# Reshaping a nanobody against a fungal cytoplasmic protein

The target is a cytoplasmic protein from fungi, or possibly one domain of it.

Target sequence: MSDTELTNHKRPLTDAVITVRCIKSFEYRTCKNLILQHVNLETTTVGDLKKLCIEKIKTTSGWKPYLNVQFDTLKLYTVAHGHKTMNLIINMEDEDDRLIYSDESAILAWIGVENETEISFFNREQYEVYKKNPDMKW

Starting nanobody: QVQLVESGGGLVQAGGSLRLSCAASGFIFNIKVVAWYRQAPGKEREWVAAILVRYGLTKYADSVKGRFTISRDNAKNTVYLQMNSLKPEDTAVYYCYVAADALYWGQGTQVTVSA

A model of the two together, with the target as the first chain:
């Protein structure tokens, strides 16, 4: 009973795990998860996170198919409640792109990134094409 | 669409006080962070203060510690920034920010501190 009632105990902000959903192709719905451990949410910016992901993709085995993707955009990932047929590759519930982290200098903790947050990482131009026809199925 | 609206900015002499308010035009689910940022002419936007809601933590930039206080009204979904002992270097446009079901920015309110 006690630990559940105390779930608002603070987690260290300096040692988070972030799941980055790296999208190769919206058309073919190909993506791969990059797990970042020991992320200091109090010092890491949006821009820093992009650089870290790109570096990890270049240096980790198994990522060769992703080396030619121009990754440039981070977007908060959430799964829409109650919609099994929702697009699983990326959240499309935000008509005005309110889930995109557009401020490169923002520190992750202070813009709401938390331990175990899932964030999509992709090419913006490909995303804009996909937005126009998101019902395409493969 | 929900919008954040700041108020309470203005002109004040050094040493004075202002209280900024930020209200949402509608309901915001699952608020994780409420914060204030500022941008002085010719400078990059900088973080000023935040409440990390899940952690129960309040954080301040070193330049404002002891002078500024961020707070929330639990009943009204309203965020405040009490600014005391204001200095000319506090002159900036102040922006309200909320991270929740989406990421919300206000349009800003001008604070000008004269010598």
């Amino acid at each position: 009973m006690s630990d559940t009632e105390l779930t608002n105990h603070k987690r260290p902000l300096t040692d988070a795990v972030i799941t980055v959903r790296c999208i190769k192709s919206f058309e073919y719905r190909t993506c791969k998860n990059l797990i970042l451990q020991h992320v200091n949410l109090e010092t890491t910016t949006v821009g820093d996170l992009k650089k870290l992901c790109i570096e990890k993709i270049k240096t980790t085995s198994g990522w060769k198919p992703y080396l030619n993707v121009q990754f440039d955009t981070l977007k908060l990932y959430t799964v829409a409640h109650g919609h099994k047929t929702m697009n699983l590759i990326i959240n499309m519930e935000d008509e005005d792109d309110r889930l995109i982290y557009s401020d490169e200098s923002a520190i992750l903790a202070w813009i709401g990134v938390e331990n175990e947050t899932e964030i999509s990482f992709f090419n913006r131009e490909q995303y804009e094409v996909y937005k126009k026809n998101p019902d395409m199925k493969w | 669409q929900v919008q954040l609206v700041e108020s309470g900015g203005g002109l004040v002499q050094a040493g004075g006080s202002l209280r900024l308010s930020c209200a949402a035009s509608g309901f915001i689910f699952n608020i994780k962070v409420v914060a204030w940022y500022r941008q002085a002419p010719g400078k990059e936007r900088e973080w000023v203060a935040a409440i990390l809601v899940r952690y129960g933590l309040t954080k301040y930039a070193d330049s404002v510690k002891g002078r500024f206080t961020i707070s929330r009204d639990n009943a009204k979904n309203t965020v405040y920034l009490q600014m005391n002992s204001l200095k000319p270097e506090d002159t900036a446009v102040y922006y309200c920010y909320v991270a929740a079901d989406a990421l919300y920015w206000g349009q800003g309110t001008q604070v000008t501190v004269s010598a």

The target's site combines a hydrophobic helical stretch, A109, W110 and I111, with loops bearing L13, G112 and the charged E42, R98 and E114. The nanobody starts by engaging it through all three binding loops (CDR1, CDR2 and CDR3) and part of its framework. Numbering is sequential along each chain, with no antibody scheme.

All structures and binding effects here are computed predictions, and experiments might show otherwise. Every substitution is made in the binder, and each design is compared with the baseline, the best design so far.

## A99S/A100D

What happens when two CDR3 alanines become serine and aspartate?

Binding is predicted to suffer severely. The alanines only graze target I111, G112 and L76, and the variant has no reliable pose. Polar groups may be costly beside these nonpolar residues, though neither substitution is isolated.

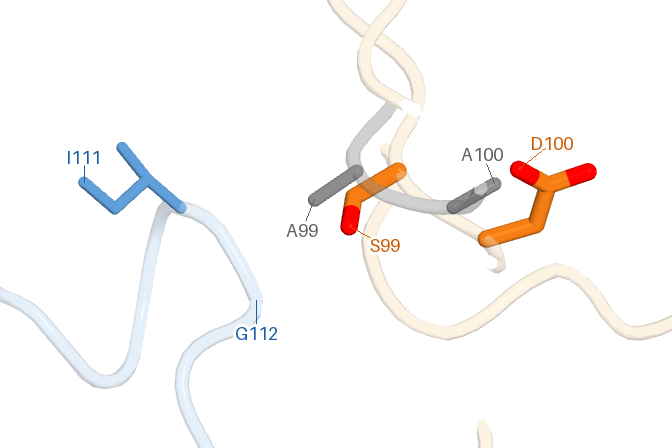
A99S/A100D near target I111 and G112, with old side chains gray, new ones orange and target residues blue. Throughout, dashed lines are the polar contacts of just the one model drawn; the text counts only contacts that most of the models share.

## A50I

Does isoleucine in place of this CDR2 alanine matter?

It is predicted to be tolerated, without gain, so the baseline stays. I50 rests against target W110, which alanine hardly reaches. Meanwhile binder L52 loses target L13 and binder L57 loses target K10, perhaps offsetting the added packing.

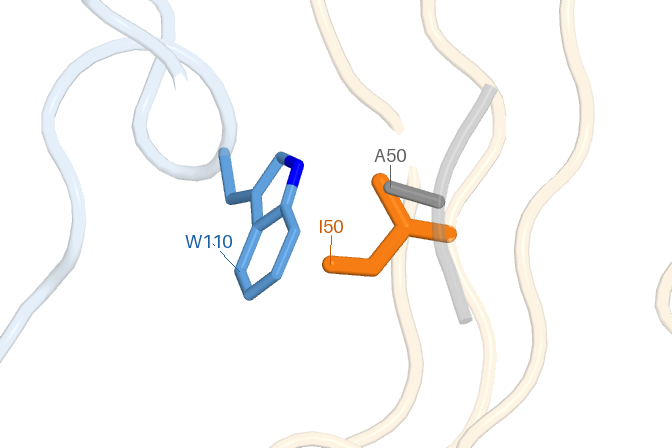
A50I beside target W110.

## L52I/Y104P

How does a CDR2 isoleucine fare with a CDR3 proline?

The design is about level by the score and is not kept. I52 retains target A109 and W110 but loses L13, while P104 brushes target R98, where tyrosine has no steady partner. The pose shifts, adding CDR3 packing but breaking the hydrogen bond from binder Y97 to the target's I111 backbone.

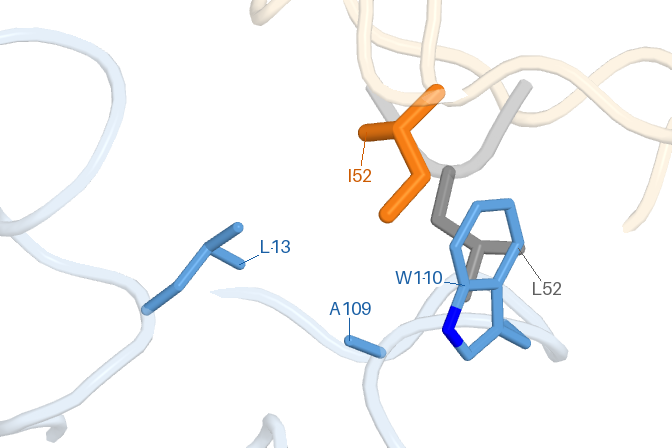
L52I near target L13, A109 and W110, with the old binder overlaid on the new pose.

## Y55I

Can isoleucine stand in for this CDR2 tyrosine?

The substitution is predicted to impair binding. Y55 lies against target L13, whereas the variant cannot be placed confidently. A shorter side chain that branches near the backbone may fit this loop poorly, despite being hydrophobic.

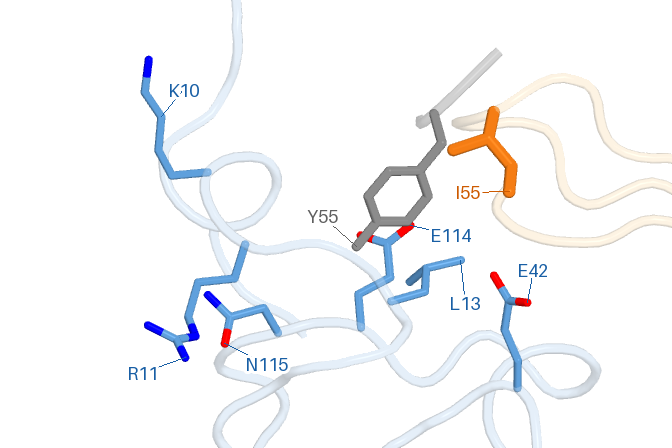
Y55I amid target residues including R11, L13 and E114.

## Y55L/Y97F

What about leucine there, together with phenylalanine in CDR3?

Predicted binding is essentially unchanged, and the baseline stands. L55 preserves the contact with target L13. F97 still meets target I111 but lacks the hydroxyl that bonds to its backbone, suggesting that this bond is dispensable here.

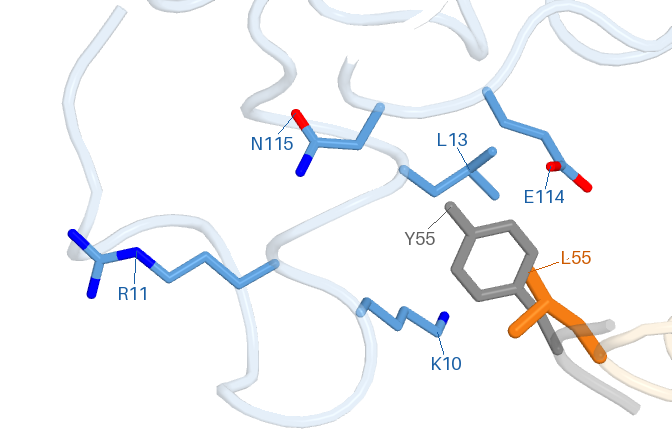
Y55L with nearby target residues including K10, L13 and E114.

## A50I/L52T

What follows from pairing isoleucine and threonine in CDR2?

The modelled interface improves, and this becomes the baseline. Both I50 and T52 press against target W110, although T52 gives up leucine's contacts with target L13 and A109. Binder Y55 gains target E114, binder A99 gains target I111, and the hydrogen bond from binder Y97 moves to the target's W110 backbone. Since A50I alone is neutral, L52T appears to make the difference, at least alongside I50, perhaps by letting neighbours resettle.

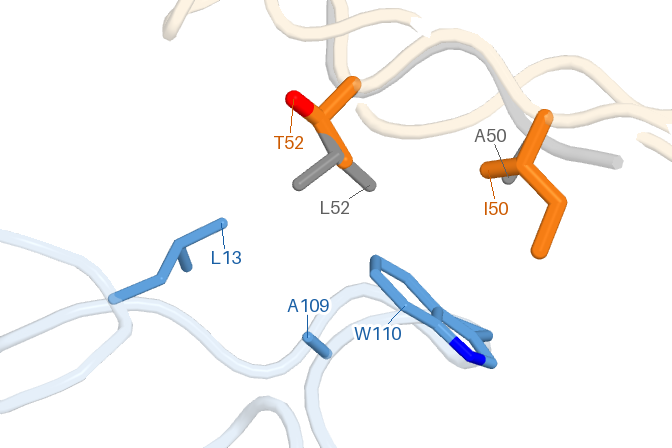
A50I/L52T facing target L13, A109 and W110.

## Y55N

How does asparagine do at binder position 55?

It is inferior by the score. In this baseline, Y55 spans target P12, L13 and E114 and hydrogen-bonds to the R11 backbone, while N55 merely skims L13. Binder R54 trades its salt bridge with target E114 for backbone bonds, and binder K32 gains a bridge to E114. These apparently cannot replace the ring's broad surface.

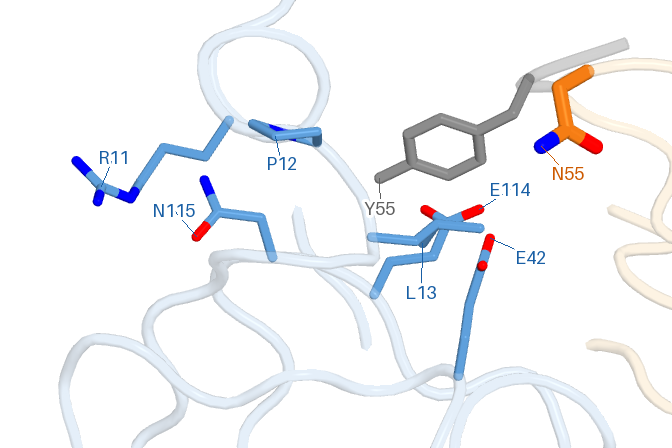
Y55N among target residues including R11, P12, L13 and E114.

## T52L/A102L

What if leucine returns to CDR2 and another enters CDR3?

The pair is expected to reduce affinity. L52 keeps target W110, position 102 switches from target R98 to L99, and binder Y55 loses its packing against target P12 and E114. Undoing L52T could account for the decline, so the effect of A102L remains uncertain.

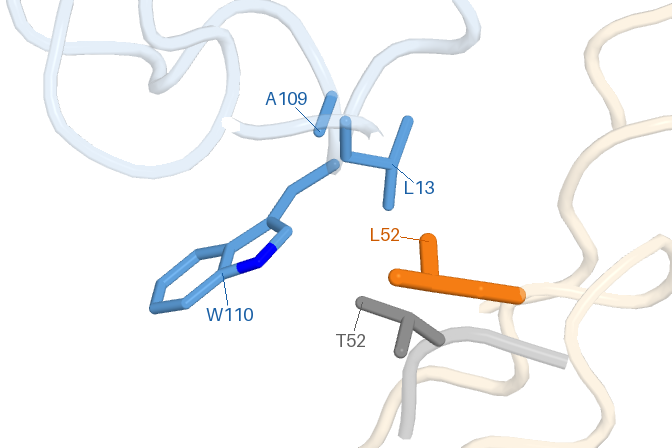
T52L beside target L13, A109 and W110.

## I50V/L103D

How do valine in CDR2 and aspartate in CDR3 work together?

The modelled interface deteriorates sharply. In the baseline, I50 covers target W110 and L103 covers target I111, but the variant finds no dependable pose. A charge beside I111 is a plausible cause, though the shorter valine may contribute.

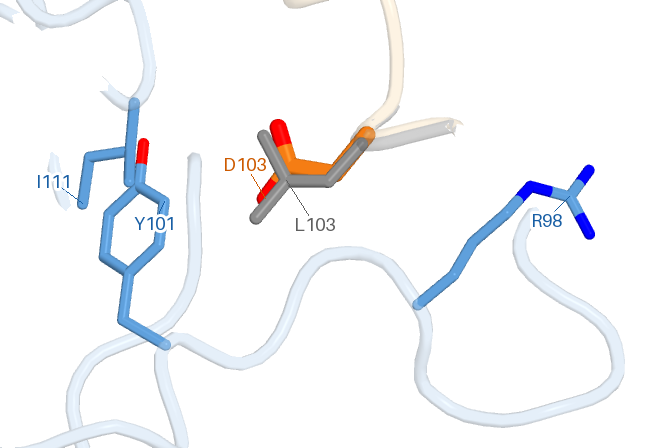
L103D near target R98, Y101 and I111, with the variant overlaid on the baseline pose.

## L57P/Y97N

What comes of a CDR2 proline and a CDR3 asparagine?

They are predicted to be highly damaging. L57 lightly touches target L13 and E42, and Y97 bonds to the target's W110 backbone. With both replaced, the pose is uncertain. Proline may distort CDR2, or asparagine may leave a gap where the ring sits.

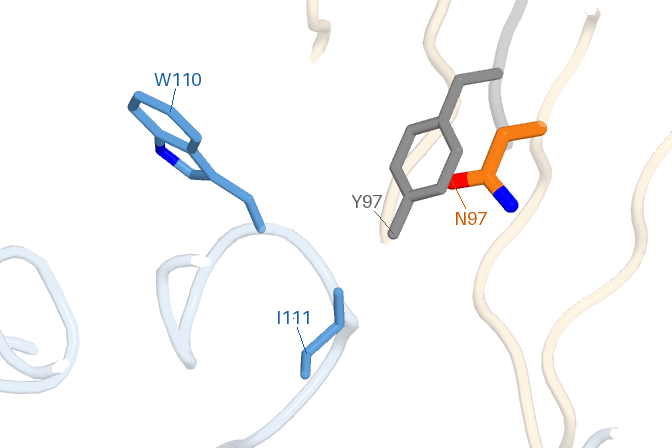
Y97N next to target W110 and I111.

## K59G

What does glycine do in place of this CDR2 lysine?

It is expected to reduce affinity greatly. K59 forms a salt bridge with target E42 and leans on target W110. Glycine has no side chain for either role and loosens the backbone, which may explain why no convincing pose emerges.

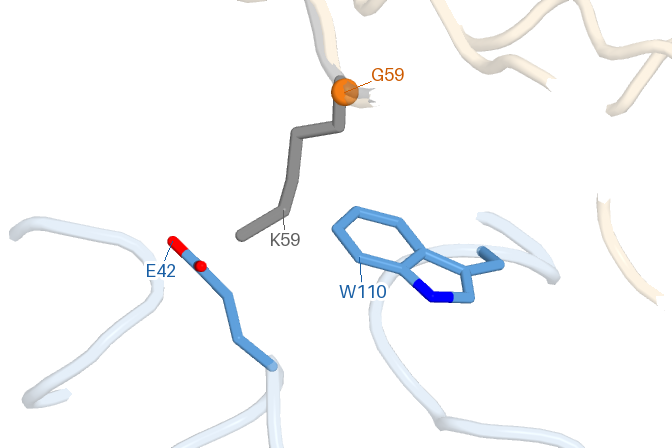
K59G near target E42 and W110, with the variant overlaid on the baseline pose.

## K32S

Can serine take over from this CDR1 lysine?

The design is far inferior by the score. K32 lies along target G112 and E114, whereas S32 offers only a hydrogen bond to E114. The long side chain's packing seems to matter more than that bond.

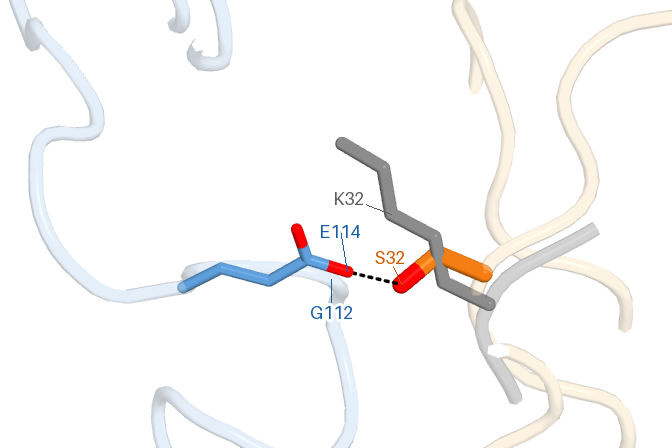
K32S beside target G112 and E114.

## K59H

How does histidine compare with lysine at binder position 59?

It is predicted to impair binding. H59 scarcely reaches target E42 and W110, and binder T52 also loses W110. Shorter and mostly uncharged, histidine probably cannot sustain the salt bridge, and a new one between binder K32 and target E114 does not appear to compensate.

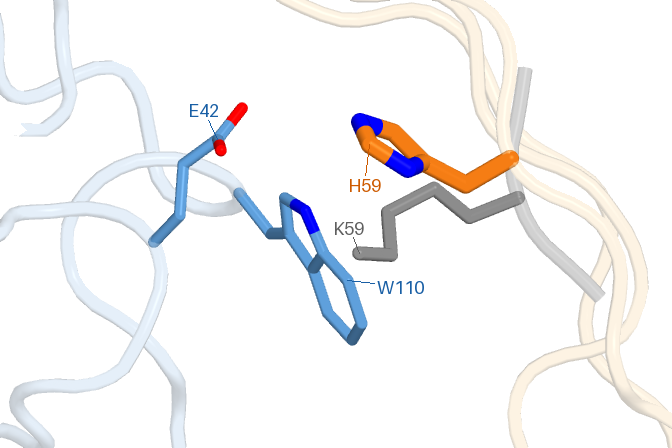
K59H with target E42 and W110.

## I50K/L103D

What results from lysine in CDR2 and aspartate in CDR3?

Predicted binding falls steeply. The side chains that cover target W110 and I111 both become charged, and no trustworthy pose remains. Burying charges there is probably costly. Both designs containing L103D fare very poorly, but neither isolates it.

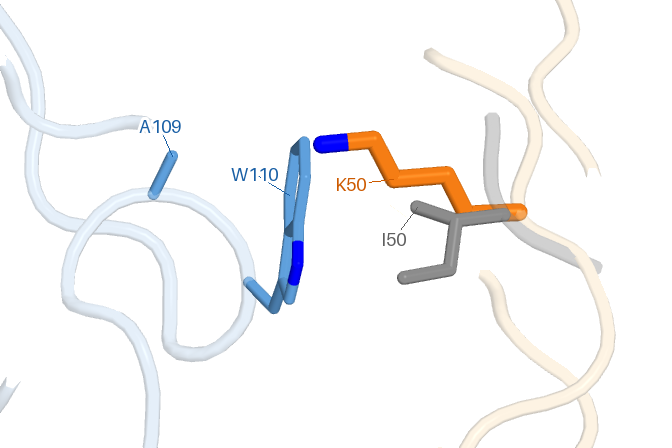
I50K near target A109 and W110, with the variant overlaid on the baseline pose.

## K32R

Does exchanging lysine for arginine in CDR1 make a difference?

It is predicted to be advantageous and joins the baseline. R32 keeps target G112 and E114, reaches V79 and hydrogen-bonds to the G112 backbone. Binder Y55 also gains a bond to the target's N115 backbone. Arginine's longer reach and broad, hydrogen-donating tip likely suit this loop surface.

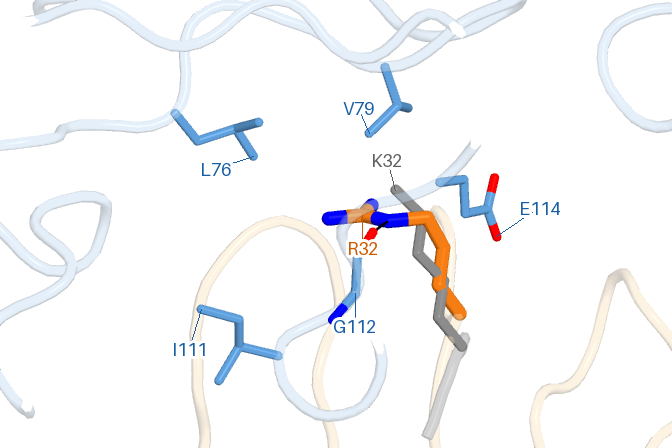
K32R among target L76, V79, I111, G112 and E114.

## V33S/Y55Q

What is the effect of serine in CDR1 with glutamine in CDR2?

The modelled interface deteriorates greatly. V33 sits against target W110, while Y55 covers target H9, P12, L13 and E114 and bonds to N115. The variant has no settled pose, plausibly because both replacements shed nonpolar surface, though their shares cannot be separated.

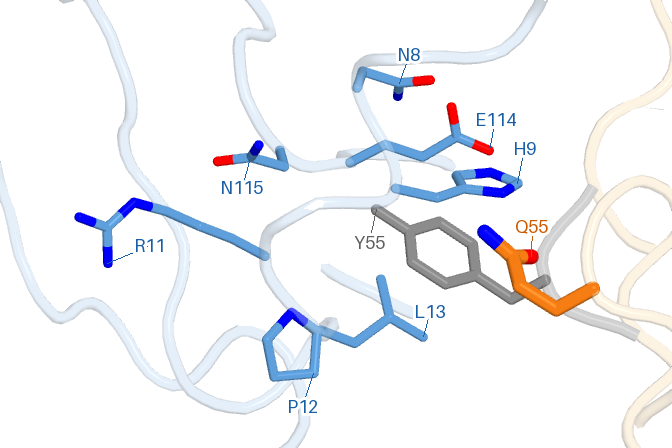
Y55Q near target H9, P12, L13, E114 and N115, with the variant overlaid on the baseline pose.

## T52W/A100S

How does tryptophan in CDR2 fare with serine in CDR3?

The pair is predicted to improve binding and is carried forward. T52 touches target L13 and W110 in this baseline. W52 keeps both and adds packing and a backbone hydrogen bond with target A109. Target W110 gains binder W47 but loses binder V33 and K59. Position 100 has no steady contact before or after, so tryptophan is the likelier contributor, though it is not tested alone.

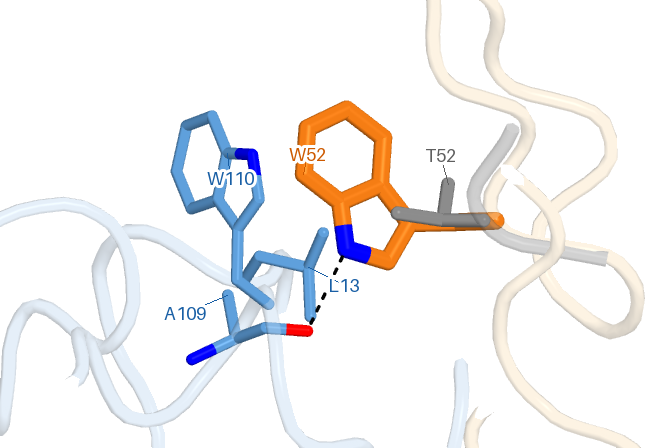
T52W against target L13, A109 and W110.

## The resulting design

The best design overall carries K32R/A50I/L52W/A100S. It is far superior to the start by the score, and its interface is predicted with confidence.

Final nanobody: QVQLVESGGGLVQAGGSLRLSCAASGFIFNIRVVAWYRQAPGKEREWVAIIWVRYGLTKYADSVKGRFTISRDNAKNTVYLQMNSLKPEDTAVYYCYVASDALYWGQGTQVTVSA

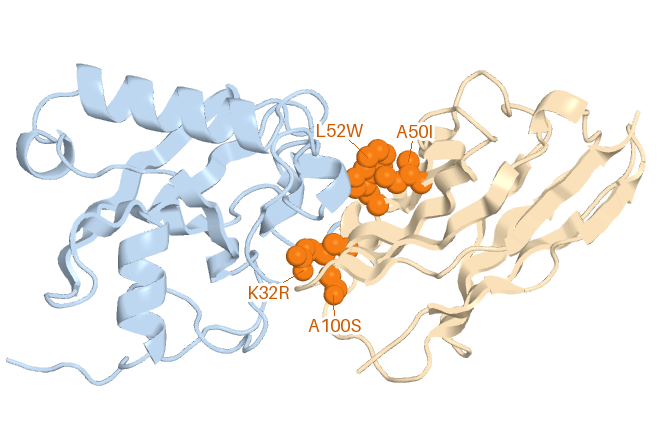
The final complex, with the target pale blue, the binder pale orange and side chains that differ from the start as orange spheres.

## What does this target want from a binder?

The predictions favor hydrophobic cover for the target's helix: binder W47, I50 and W52 around target W110, and binder A99 and L103 against target I111. Binder Y97 adds a backbone hydrogen bond, although phenylalanine is tolerated in one early pair.

Around that core, they favor long, positive side chains: binder R32 along target V79, G112 and E114, with binder R54 and K59 forming salt bridges to target E114 and E42, respectively. Binder position 55 suits tyrosine, which spreads over target L13 and its neighbours, while leucine is tolerated alongside Y97F.

They argue against serine at binder position 32, glycine or histidine at 59, and isoleucine or asparagine at 55. Charges at 50, 100 or 103 and small polar residues at 33, 97 or 99 also look risky, though that evidence comes only from paired substitutions.